# A nanobody against a DUF3168 protein, mutation by mutation

The starting design was a 120-residue nanobody set against a helix and neighbouring loops of its target, a DUF3168 domain-containing protein from Hyphomicrobiales. All structures and outcomes here were computed predictions, not laboratory measurements.

Target sequence: MIAALELQAAVVAHLLADADLAALVGDRIHDSAPRAAAFPSVTFGETGQADWSSDNEAGGEVRLSLHVWSRGVGKREAWTVIGHLMRLLHDAPLSLEAHALVLLRVTFAEVRLDPDGLTEHGVVRVAALVED

Starting nanobody: EVQLVESGGGLVQPGGSLRLSCAASGFRFEYADMSWVRQAPGKGLEWIGRISYLGTTKYNPSLKSLVTISRDNSKNTLYLQMNSLRAEDTATYYCATGGSENFIDRMDYWGQGTTVTVSS

Folding the sequences together gives this model.
């Protein structure tokens, strides 16, 4: 299994296991764009993988994007969900099957109102260093 | 409310076997990595092993031949089978959420523990 797919699966399980996040989003953590009318929710966006190796280490970098979709009043609900995502993902000690996770960090977060004027759209970007 | 409740401890003779259970509630057990940890009297925490949400196990190398971790997601229960027990295995045994030997003190939830005494 390639590292990006393995990491995303581990992240999904880690998020689904957390009772505090589940109180806000339930099971609404999706691999692709959200089903209509179910808010708040989390979906996965862009995934990238780059090989990072040196003479002394074999490794790779995996980048993931998570998207938060909210129709609460203002940006508070989206930022609350993001707060849980940051707590759960920054330096998280995830167990991978075929790889060793060296580092997992949240590198970016923002919330913007979508052009529909109704949906607050949060973005969280995550970077991981993995070894074979 | 997250709860982890260990059971199955007690007095056992050297060379004996024991199976511990950990009943989990208040979270989605089927998605959680789970660990067993022990603490002998007057000693620090010692990681025994973990089982991932997919069922893959990793063990402390010094205990690998003596222990087996399994899970039954239909019963929300984690198990630890211990064989060939010695006096040194006398300890309180804990289950915890999380899956890394390098992060014992960062596991989110812990049970109260069950005590195993190995004695003639």
């Amino acid at each position: 299994m390639i590292a990006a797919l393995e990491l995303q699966a581990a992240v999904v399980a880690h998020l689904l296991a957390d009772a505090d996040l589940a109180a806000l989003v339930g099971d609404r953590i999706h691999d692709s764009a959200p089903r209509a009318a179910a808010f708040p929710s989390v979906t996965f966006g862009e995934t990238g993988q780059a090989d990072w190796s040196s003479d002394n280490e074999a490794g790779g970098e995996v980048r993931l994007s998570l998207h938060v979709w909210s129709r609460g009043v203002g940006k508070r609900e989206a930022w609350t969900v993001i707060g849980h995502l940051m707590r759960l993902l920054h330096d998280a000690p995830l167990s991978l099957e075929a790889h060793a996770l060296v580092l997992l960090r949240v590198t970016f977060a923002e919330v913007r109102l979508d052009p529909d004027g109704l949906t607050e759209h949060g973005v969280v970007r995550v970077a991981a260093l993995v070894e074979d | 409310e997250v709860q982890l409740v260990e059971s199955g401890g007690g007095l056992v003779q050297p060379g004996g076997s024991l199976r511990l259970s950990c009943a989990a509630s208040g979270f989605r057990f089927e998605y959680a990595d789970m660990s067993w940890v022990r603490q002998a009297p007057g000693k620090g925490l010692e990681w025994i092993g973990r089982i991932s949400y997919l069922g893959t196990t990793k063990y402390n190398p010094s205990l690998k031949s003596l222990v087996t971790i399994s899970r039954d997601n239909s019963k929300n229960t984690l198990y630890l089978q211990m064989n060939s027990l010695r006096a040194e295995d006398t300890a309180t045994y804990y289950c915890a959420t999380g899956g890394s030997e390098n992060f014992i003190d960062r596991m989110d939830y812990w049970g109260q523990g069950t005590t195993v005494t190995v004695s003639s």

Numbering runs sequentially along each chain rather than by an antibody scheme. In the binder's first recognition loop, CDR1, Arg28 formed a salt bridge with target Asp27 and a hydrogen bond to the Leu16 backbone, while Tyr31 lay against the helix. Binder Asp33 and Arg50 both hydrogen-bonded to target Ser95. In CDR2, Tyr53 rested on the helix, and Leu54 and Thr56 met target Glu97. From CDR3, Phe103 leaned on target Pro93, and Arg106 bonded to the backbone of target Asp91.

Each step mutated the template, the best design up to that point.

## Step 1. Positions 50 and 53

R50Y+Y53D was predicted to bind worse than the starting template. Arg50 had bonded to target Ser95, and Tyr53 had covered target Ala10 and Ala13. The variant could not be placed reliably. A carboxylate probably suited those alanines poorly, but either mutation could have been responsible.

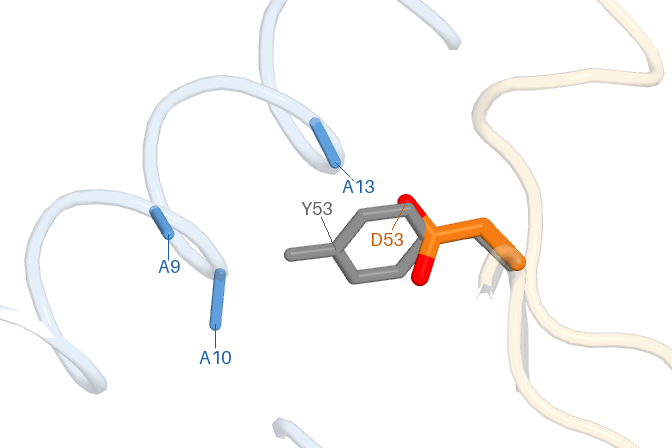
Y53D overlaid on the template's pose, with the old side chain gray, the new one orange, and target Ala9, Ala10 and Ala13 blue. The close-ups each come from a single predicted structure, whose polar contacts are dashed; the text goes by what most predictions agree on, which may be fewer bonds.

## Step 2. Position 28

R28V reduced predicted binding. Arginine had linked the target's Leu16 backbone and Asp27 carboxylate, whereas the valine variant had no dependable placement. A short, uncharged side chain can make neither interaction, which probably explained the loss.

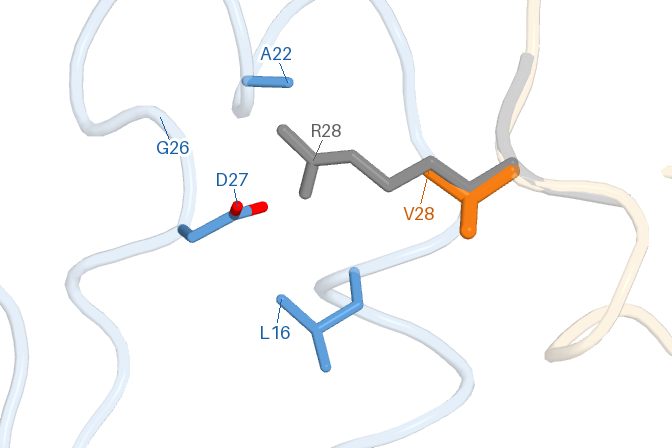
R28V on the template's pose, near target Leu16, Ala22 and Asp27.

## Step 3. Positions 31 and 99

Y31F+G99R underperformed the template in silico. Tyr31 had rested on target Ala13, Leu16 and Ala17, and Gly99 had grazed target Ser95. With the new arrangement uncertain, the missing hydroxyl could not be separated from the added bulk and charge.

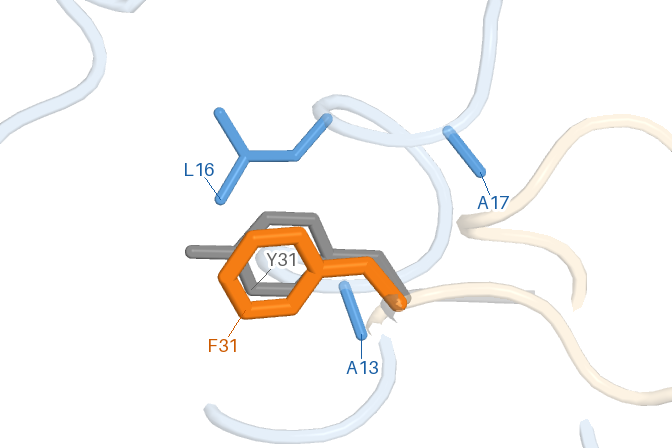
Y31F superimposed on the template's pose, beside target Ala13, Leu16 and Ala17.

## Step 4. Positions 33 and 103

D33G+F103W gave a predicted loss. It removed the carboxylate that bonded to target Ser95 and enlarged the ring lying on target Pro93. No trustworthy model of the complex emerged to show which mattered.

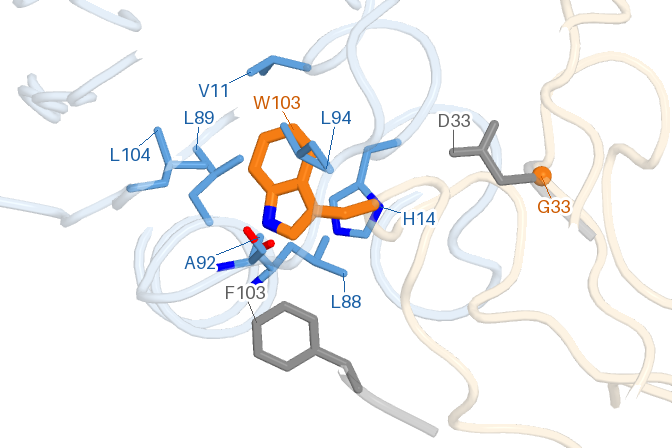
D33G+F103W on the template's pose, with target residues including His14, Ala92 and Leu94.

## Step 5. Position 31

Y31G was expected to reduce affinity. The tyrosine had covered target Ala13, Leu16 and Ala17, and without it the binder's position became uncertain. Glycine presumably left this nonpolar patch bare and may also have loosened CDR1.

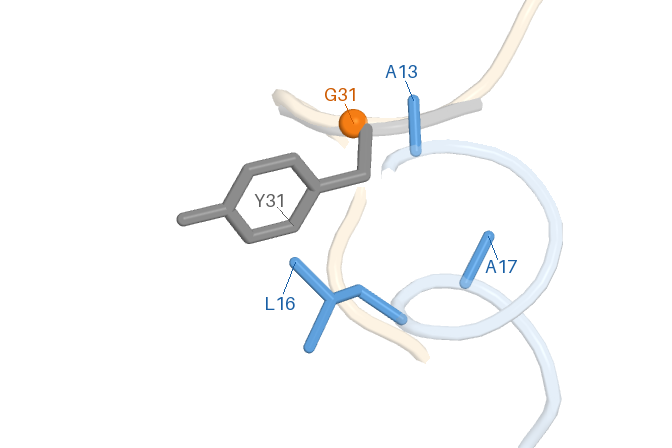
Y31G overlaid on the template's pose, facing target Ala13, Leu16 and Ala17.

## Step 6. Positions 27 and 28

With F27I+R28L, predicted binding was reduced. Binder Phe27 had only brushed target Ala17, while Arg28 had bonded to target Leu16 and Asp27. The new contacts could not be assigned, but the result agreed with step 2: a hydrocarbon seemed a poor substitute for arginine's charged tip.

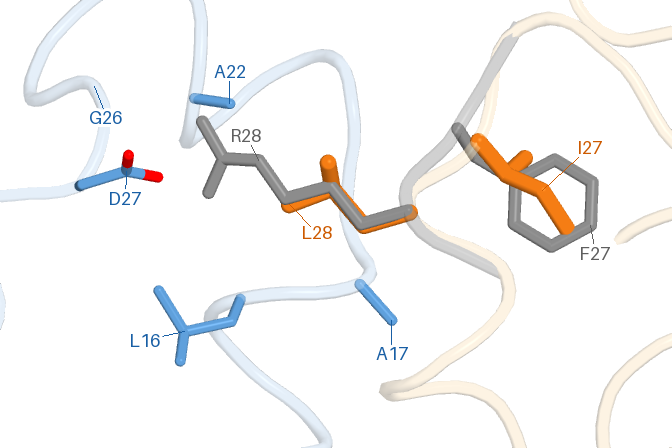
F27I+R28L on the template's pose, near target Leu16, Ala17 and Asp27.

## Step 7. Positions 26, 53 and 103

G26T+Y53A+F103H was predicted to bind worse. Binder Gly26 had sat at the fringe by target Ala19, Tyr53 on the helix and Phe103 on target Pro93. The variant found no convincing fit. Less nonpolar coverage was a plausible cause, though no mutation was isolated.

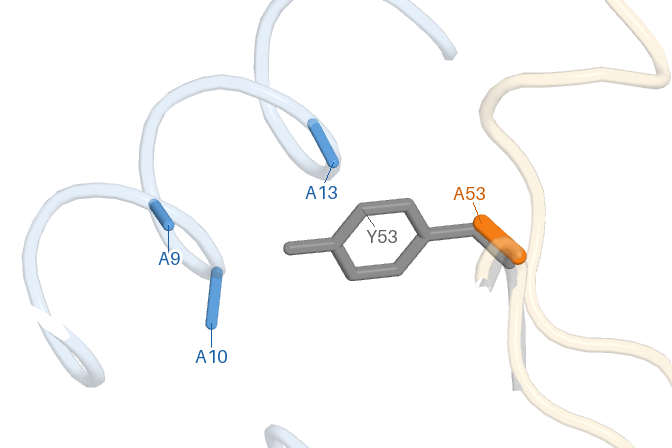
Y53A superimposed on the template's pose, beside target Ala9, Ala10 and Ala13.

## Step 8. Positions 33 and 106

D33Y+R106K underperformed in silico, so the starting design remained the template. Asp33 had hydrogen-bonded to target Ser95, and Arg106 to the backbone of target Asp91. Lysine kept the positive charge with less reach, and tyrosine added bulk, but the model was too uncertain to implicate either.

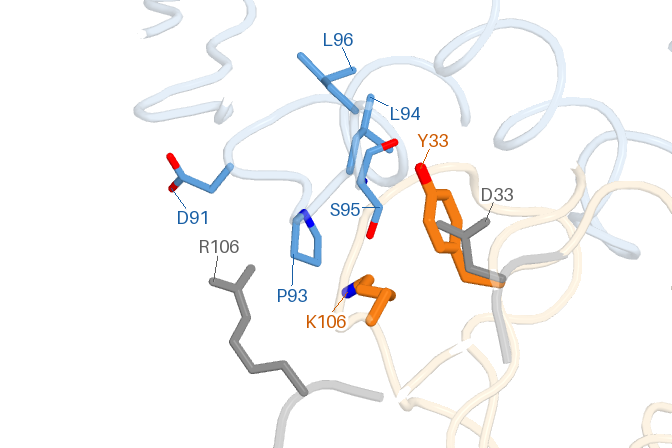
D33Y+R106K on the template's pose, near target Asp91, Pro93 and Ser95.

## Step 9. Positions 53, 102 and 106

Y53H+N102R+R106S produced a large predicted gain and became the template. Asn102 had made no lasting contact, but Arg102 reached the target's strands, bonding to the Leu101 backbone, lying along Val102 and forming a salt bridge with Glu131. His53 kept target Ala13 but not Ala10, and Ser106 only skimmed target Asp91 and Pro93.

Elsewhere, binder Gly99 gained a main-chain hydrogen bond with target Pro93, Phe103 reached target Leu101, and Arg28 reached target Ala22. Binder Asp33 and Leu54 let go of target Ser95 and Glu97, respectively. Arg102 seemed the likeliest contributor, its nonpolar stem and charged tip matching a valine beside a glutamate, but the mutations were not tested separately.

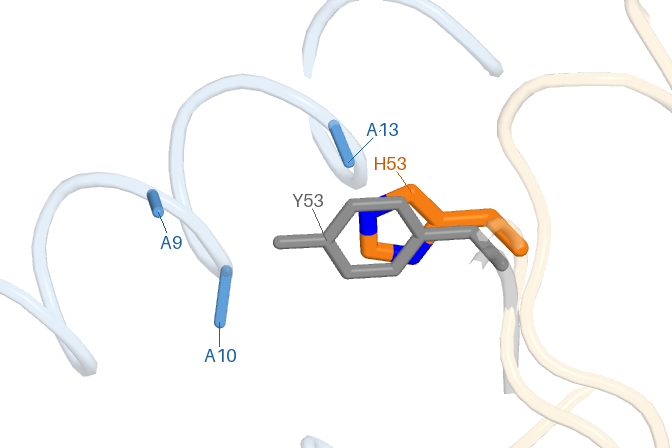
Y53H beside target Ala9, Ala10 and Ala13.

## Step 10. Position 52

S52N improved predicted binding and was carried forward. Serine had scarcely reached target Glu97, whereas the longer asparagine hydrogen-bonded to it. Binder Arg50 also gained a salt bridge with that glutamate, and Lys58 a bond to its backbone, suggesting that the amide helped organize a wider polar network.

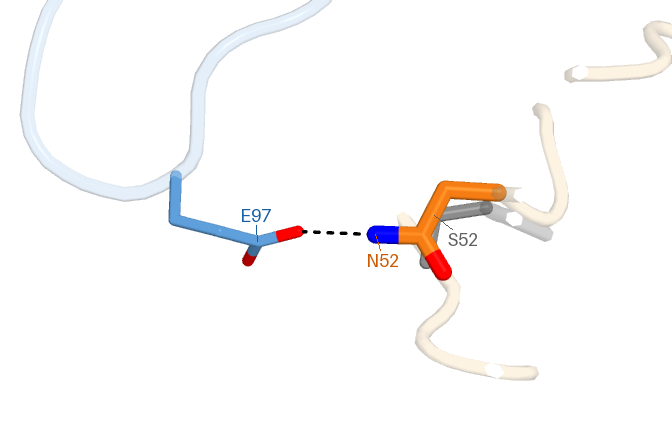
S52N next to target Glu97.

## Step 11. Position 99

G99P was predicted to bind far worse than the new template. The glycine backbone had hydrogen-bonded to target Pro93 and Ser95, and the variant could not be positioned with confidence. Proline lacks an amide hydrogen and restricts the chain's shape, so it probably disrupted this close approach.

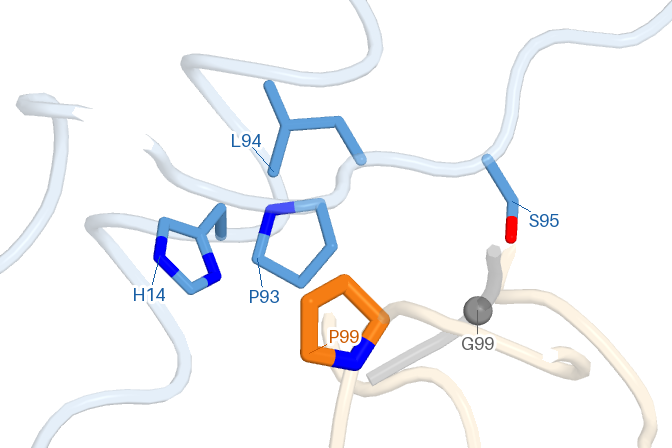
G99P among target His14, Pro93, Leu94 and Ser95.

## Step 12. Position 99

G99F also brought a large predicted loss. Phenylalanine retained the amide hydrogen, yet the backbone pairing with target Pro93 and Ser95 gave way to an ill-defined complex. Together with the proline and arginine variants, this suggested a need for glycine's small size or flexibility.

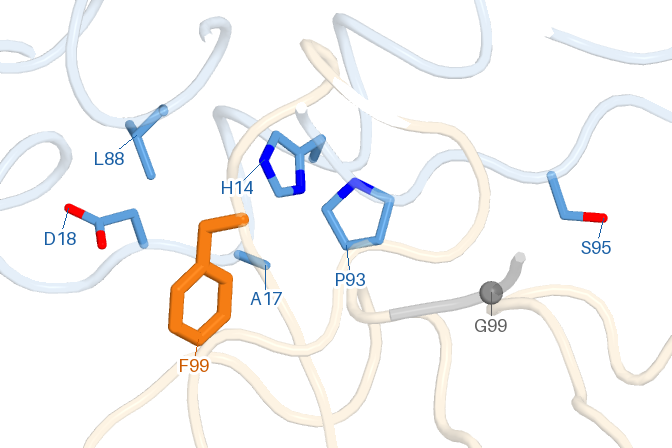
G99F overlaid on the template's pose, near target His14, Pro93 and Ser95.

## Step 13. Position 103

F103I was expected to reduce affinity sharply. The phenyl ring had spanned target Pro93, Leu101 and Val102, but isoleucine only grazed Pro93, and the binder shifted. Arg28 lost its hold on target Ala17 and Ala22. New contacts from Tyr31 to target Ala13, and from Leu54 and Thr56 to target Glu97, did not compensate. The flat ring apparently helped seat the whole binder.

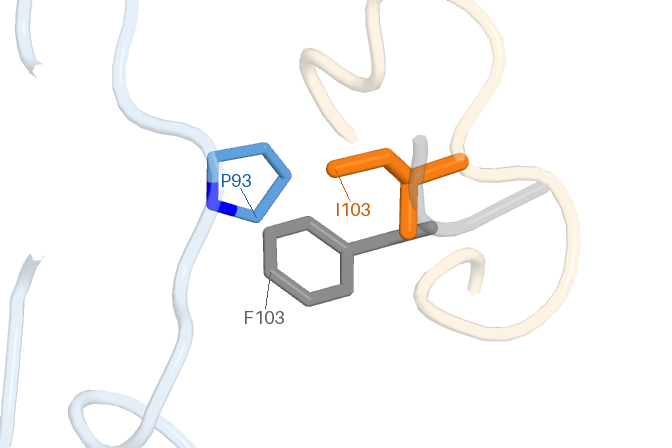
F103I by target Pro93, with the old binder laid onto the new pose.

## Step 14. Positions 26, 28 and 107

G26F+R28F+M107F underperformed by a wide margin in silico. Binder Gly26 had bordered target Ala19, Met107 had rested on target Pro93, and Arg28 had engaged target Leu16, Ala17, Ala22 and Asp27. No reliable placement remained. Losing the arginine probably contributed, and the added rings may have caused crowding.

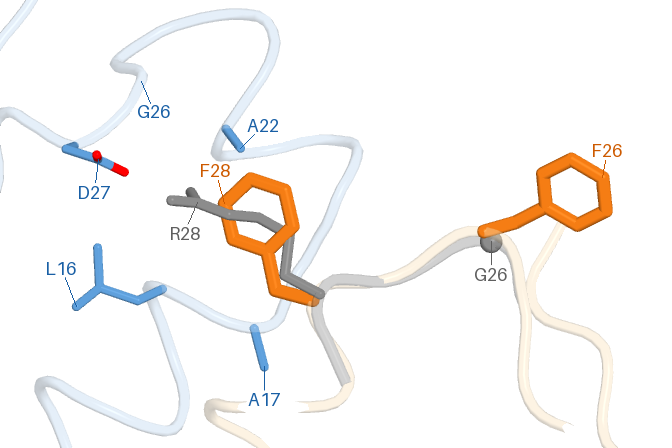
G26F+R28F on the template's pose, near target Leu16, Ala17, Ala22 and Asp27.

## Step 15. Positions 27 and 31

F27D+Y31M greatly reduced predicted binding. The binder adopted a different orientation, in which its new Asp27 had no steady partner, where Phe27 had brushed target Ala17 and Ala19. Tyr31 had covered target Leu16 and Ala17, but Met31 merely skimmed target Pro93 and Ser95. One or both rings may have held CDR1 against the helix.

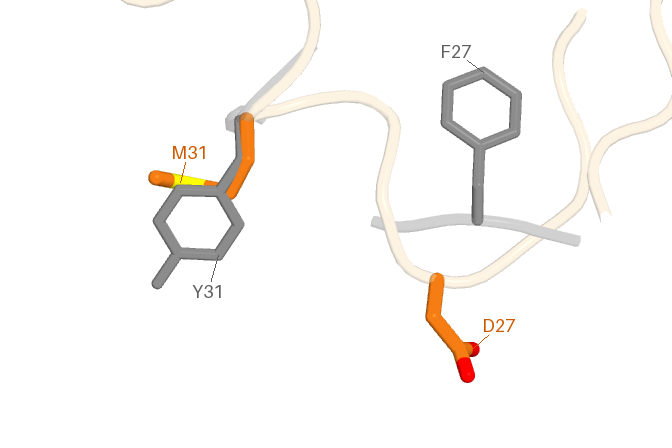
F27D+Y31M with the old binder laid onto the new pose and no target residue near enough to draw.

## Step 16. Position 98

G98Y led to a large predicted loss. Gly98 had made only glancing contact with target Pro93, too little to explain the result, and the variant's placement was unresolved. A bulky side chain may have distorted CDR3 beside Gly99.

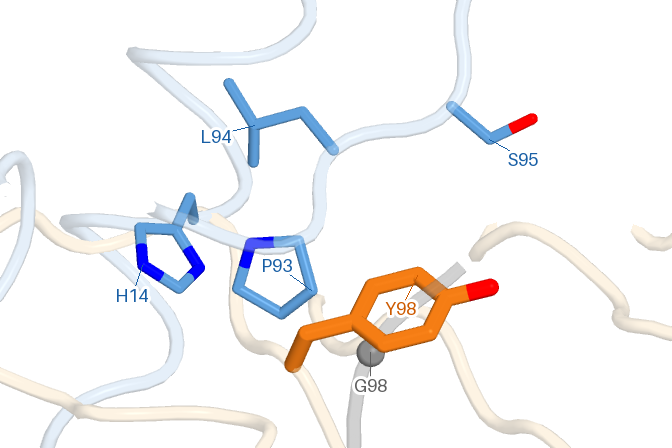
G98Y superimposed on the template's pose, near target His14, Pro93, Leu94 and Ser95.

## Step 17. Positions 53 and 102

H53Y+R102S was predicted to bind worse, leaving the step 10 template in place. Tyr53 regained target Ala10, but Ser102 kept none of arginine's contacts with target Leu101, Val102 and Glu131. Binder Arg28 slipped off target Ala17 and Ala22, and Arg50 lost its salt bridge, although Tyr31, Leu54 and Thr56 gained contacts. As in step 9, the pattern pointed to Arg102, but position 53 had changed too.

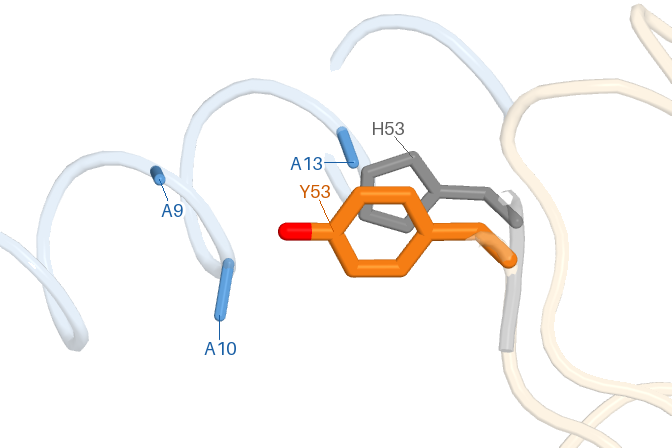
H53Y beside target Ala9, Ala10 and Ala13.

## Step 18. Positions 56 and 106

T56H+S106R outperformed the template in silico and replaced it. Thr56 had simply rested against target Glu97, whereas His56 also hydrogen-bonded to it. Arg106 turned serine's faint contact with target Asp91 into a salt bridge, while binder Arg50 lost its bridge to Glu97. Both mutations suited their acidic neighbours, and either could have supplied the gain.

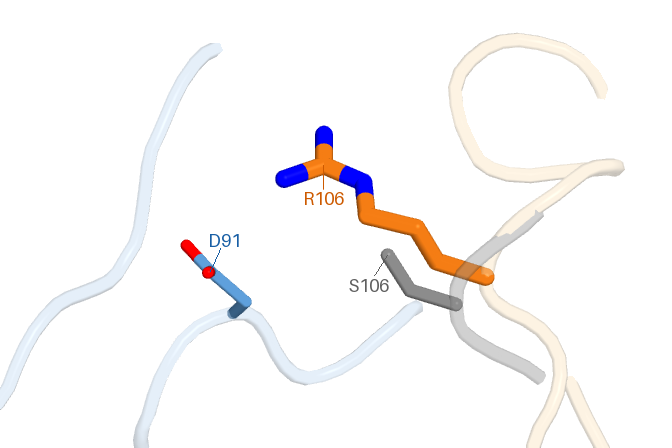
S106R next to target Asp91.

## The final design

The step 18 variant was the best overall and was predicted to bind far better than the start. It carried S52N+Y53H+T56H+N102R, with position 106 back at its original arginine.

Final nanobody: EVQLVESGGGLVQPGGSLRLSCAASGFRFEYADMSWVRQAPGKGLEWIGRINHLGHTKYNPSLKSLVTISRDNSKNTLYLQMNSLRAEDTATYYCATGGSERFIDRMDYWGQGTTVTVSS

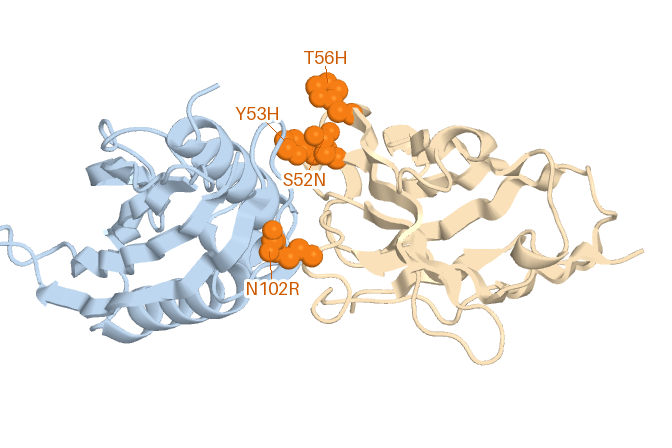
The final complex, with the target pale blue, the binder pale orange and side chains that differ from the start as orange spheres.

## What the target wanted

The predictions favored arginines facing the target's acidic residues: binder Arg28 at Asp27, Arg102 at Glu131 and Arg106 at Asp91. Only Arg28 was tested alone, and Arg106 appeared less essential, since a large predicted gain came without it. Around target Ser95 and Glu97, they favored hydrogen-bond donors from CDR2, namely Arg50, Asn52, His56 and Lys58.

The nonpolar patches were best served by rings. Binder Tyr31 and His53 lay on the alanine-rich helix, and Phe103 spanned target Pro93, Leu101 and Val102. Glycines at binder positions 98 and 99 seemed to let the CDR3 backbone approach closely enough to bond with the target loop.

The changes to avoid, by these predictions, were nonpolar replacements for Arg28, loss of the ring at 31, substitution of Phe103, bulk at 98 or 99, proline at 99, and probably a short side chain at 102.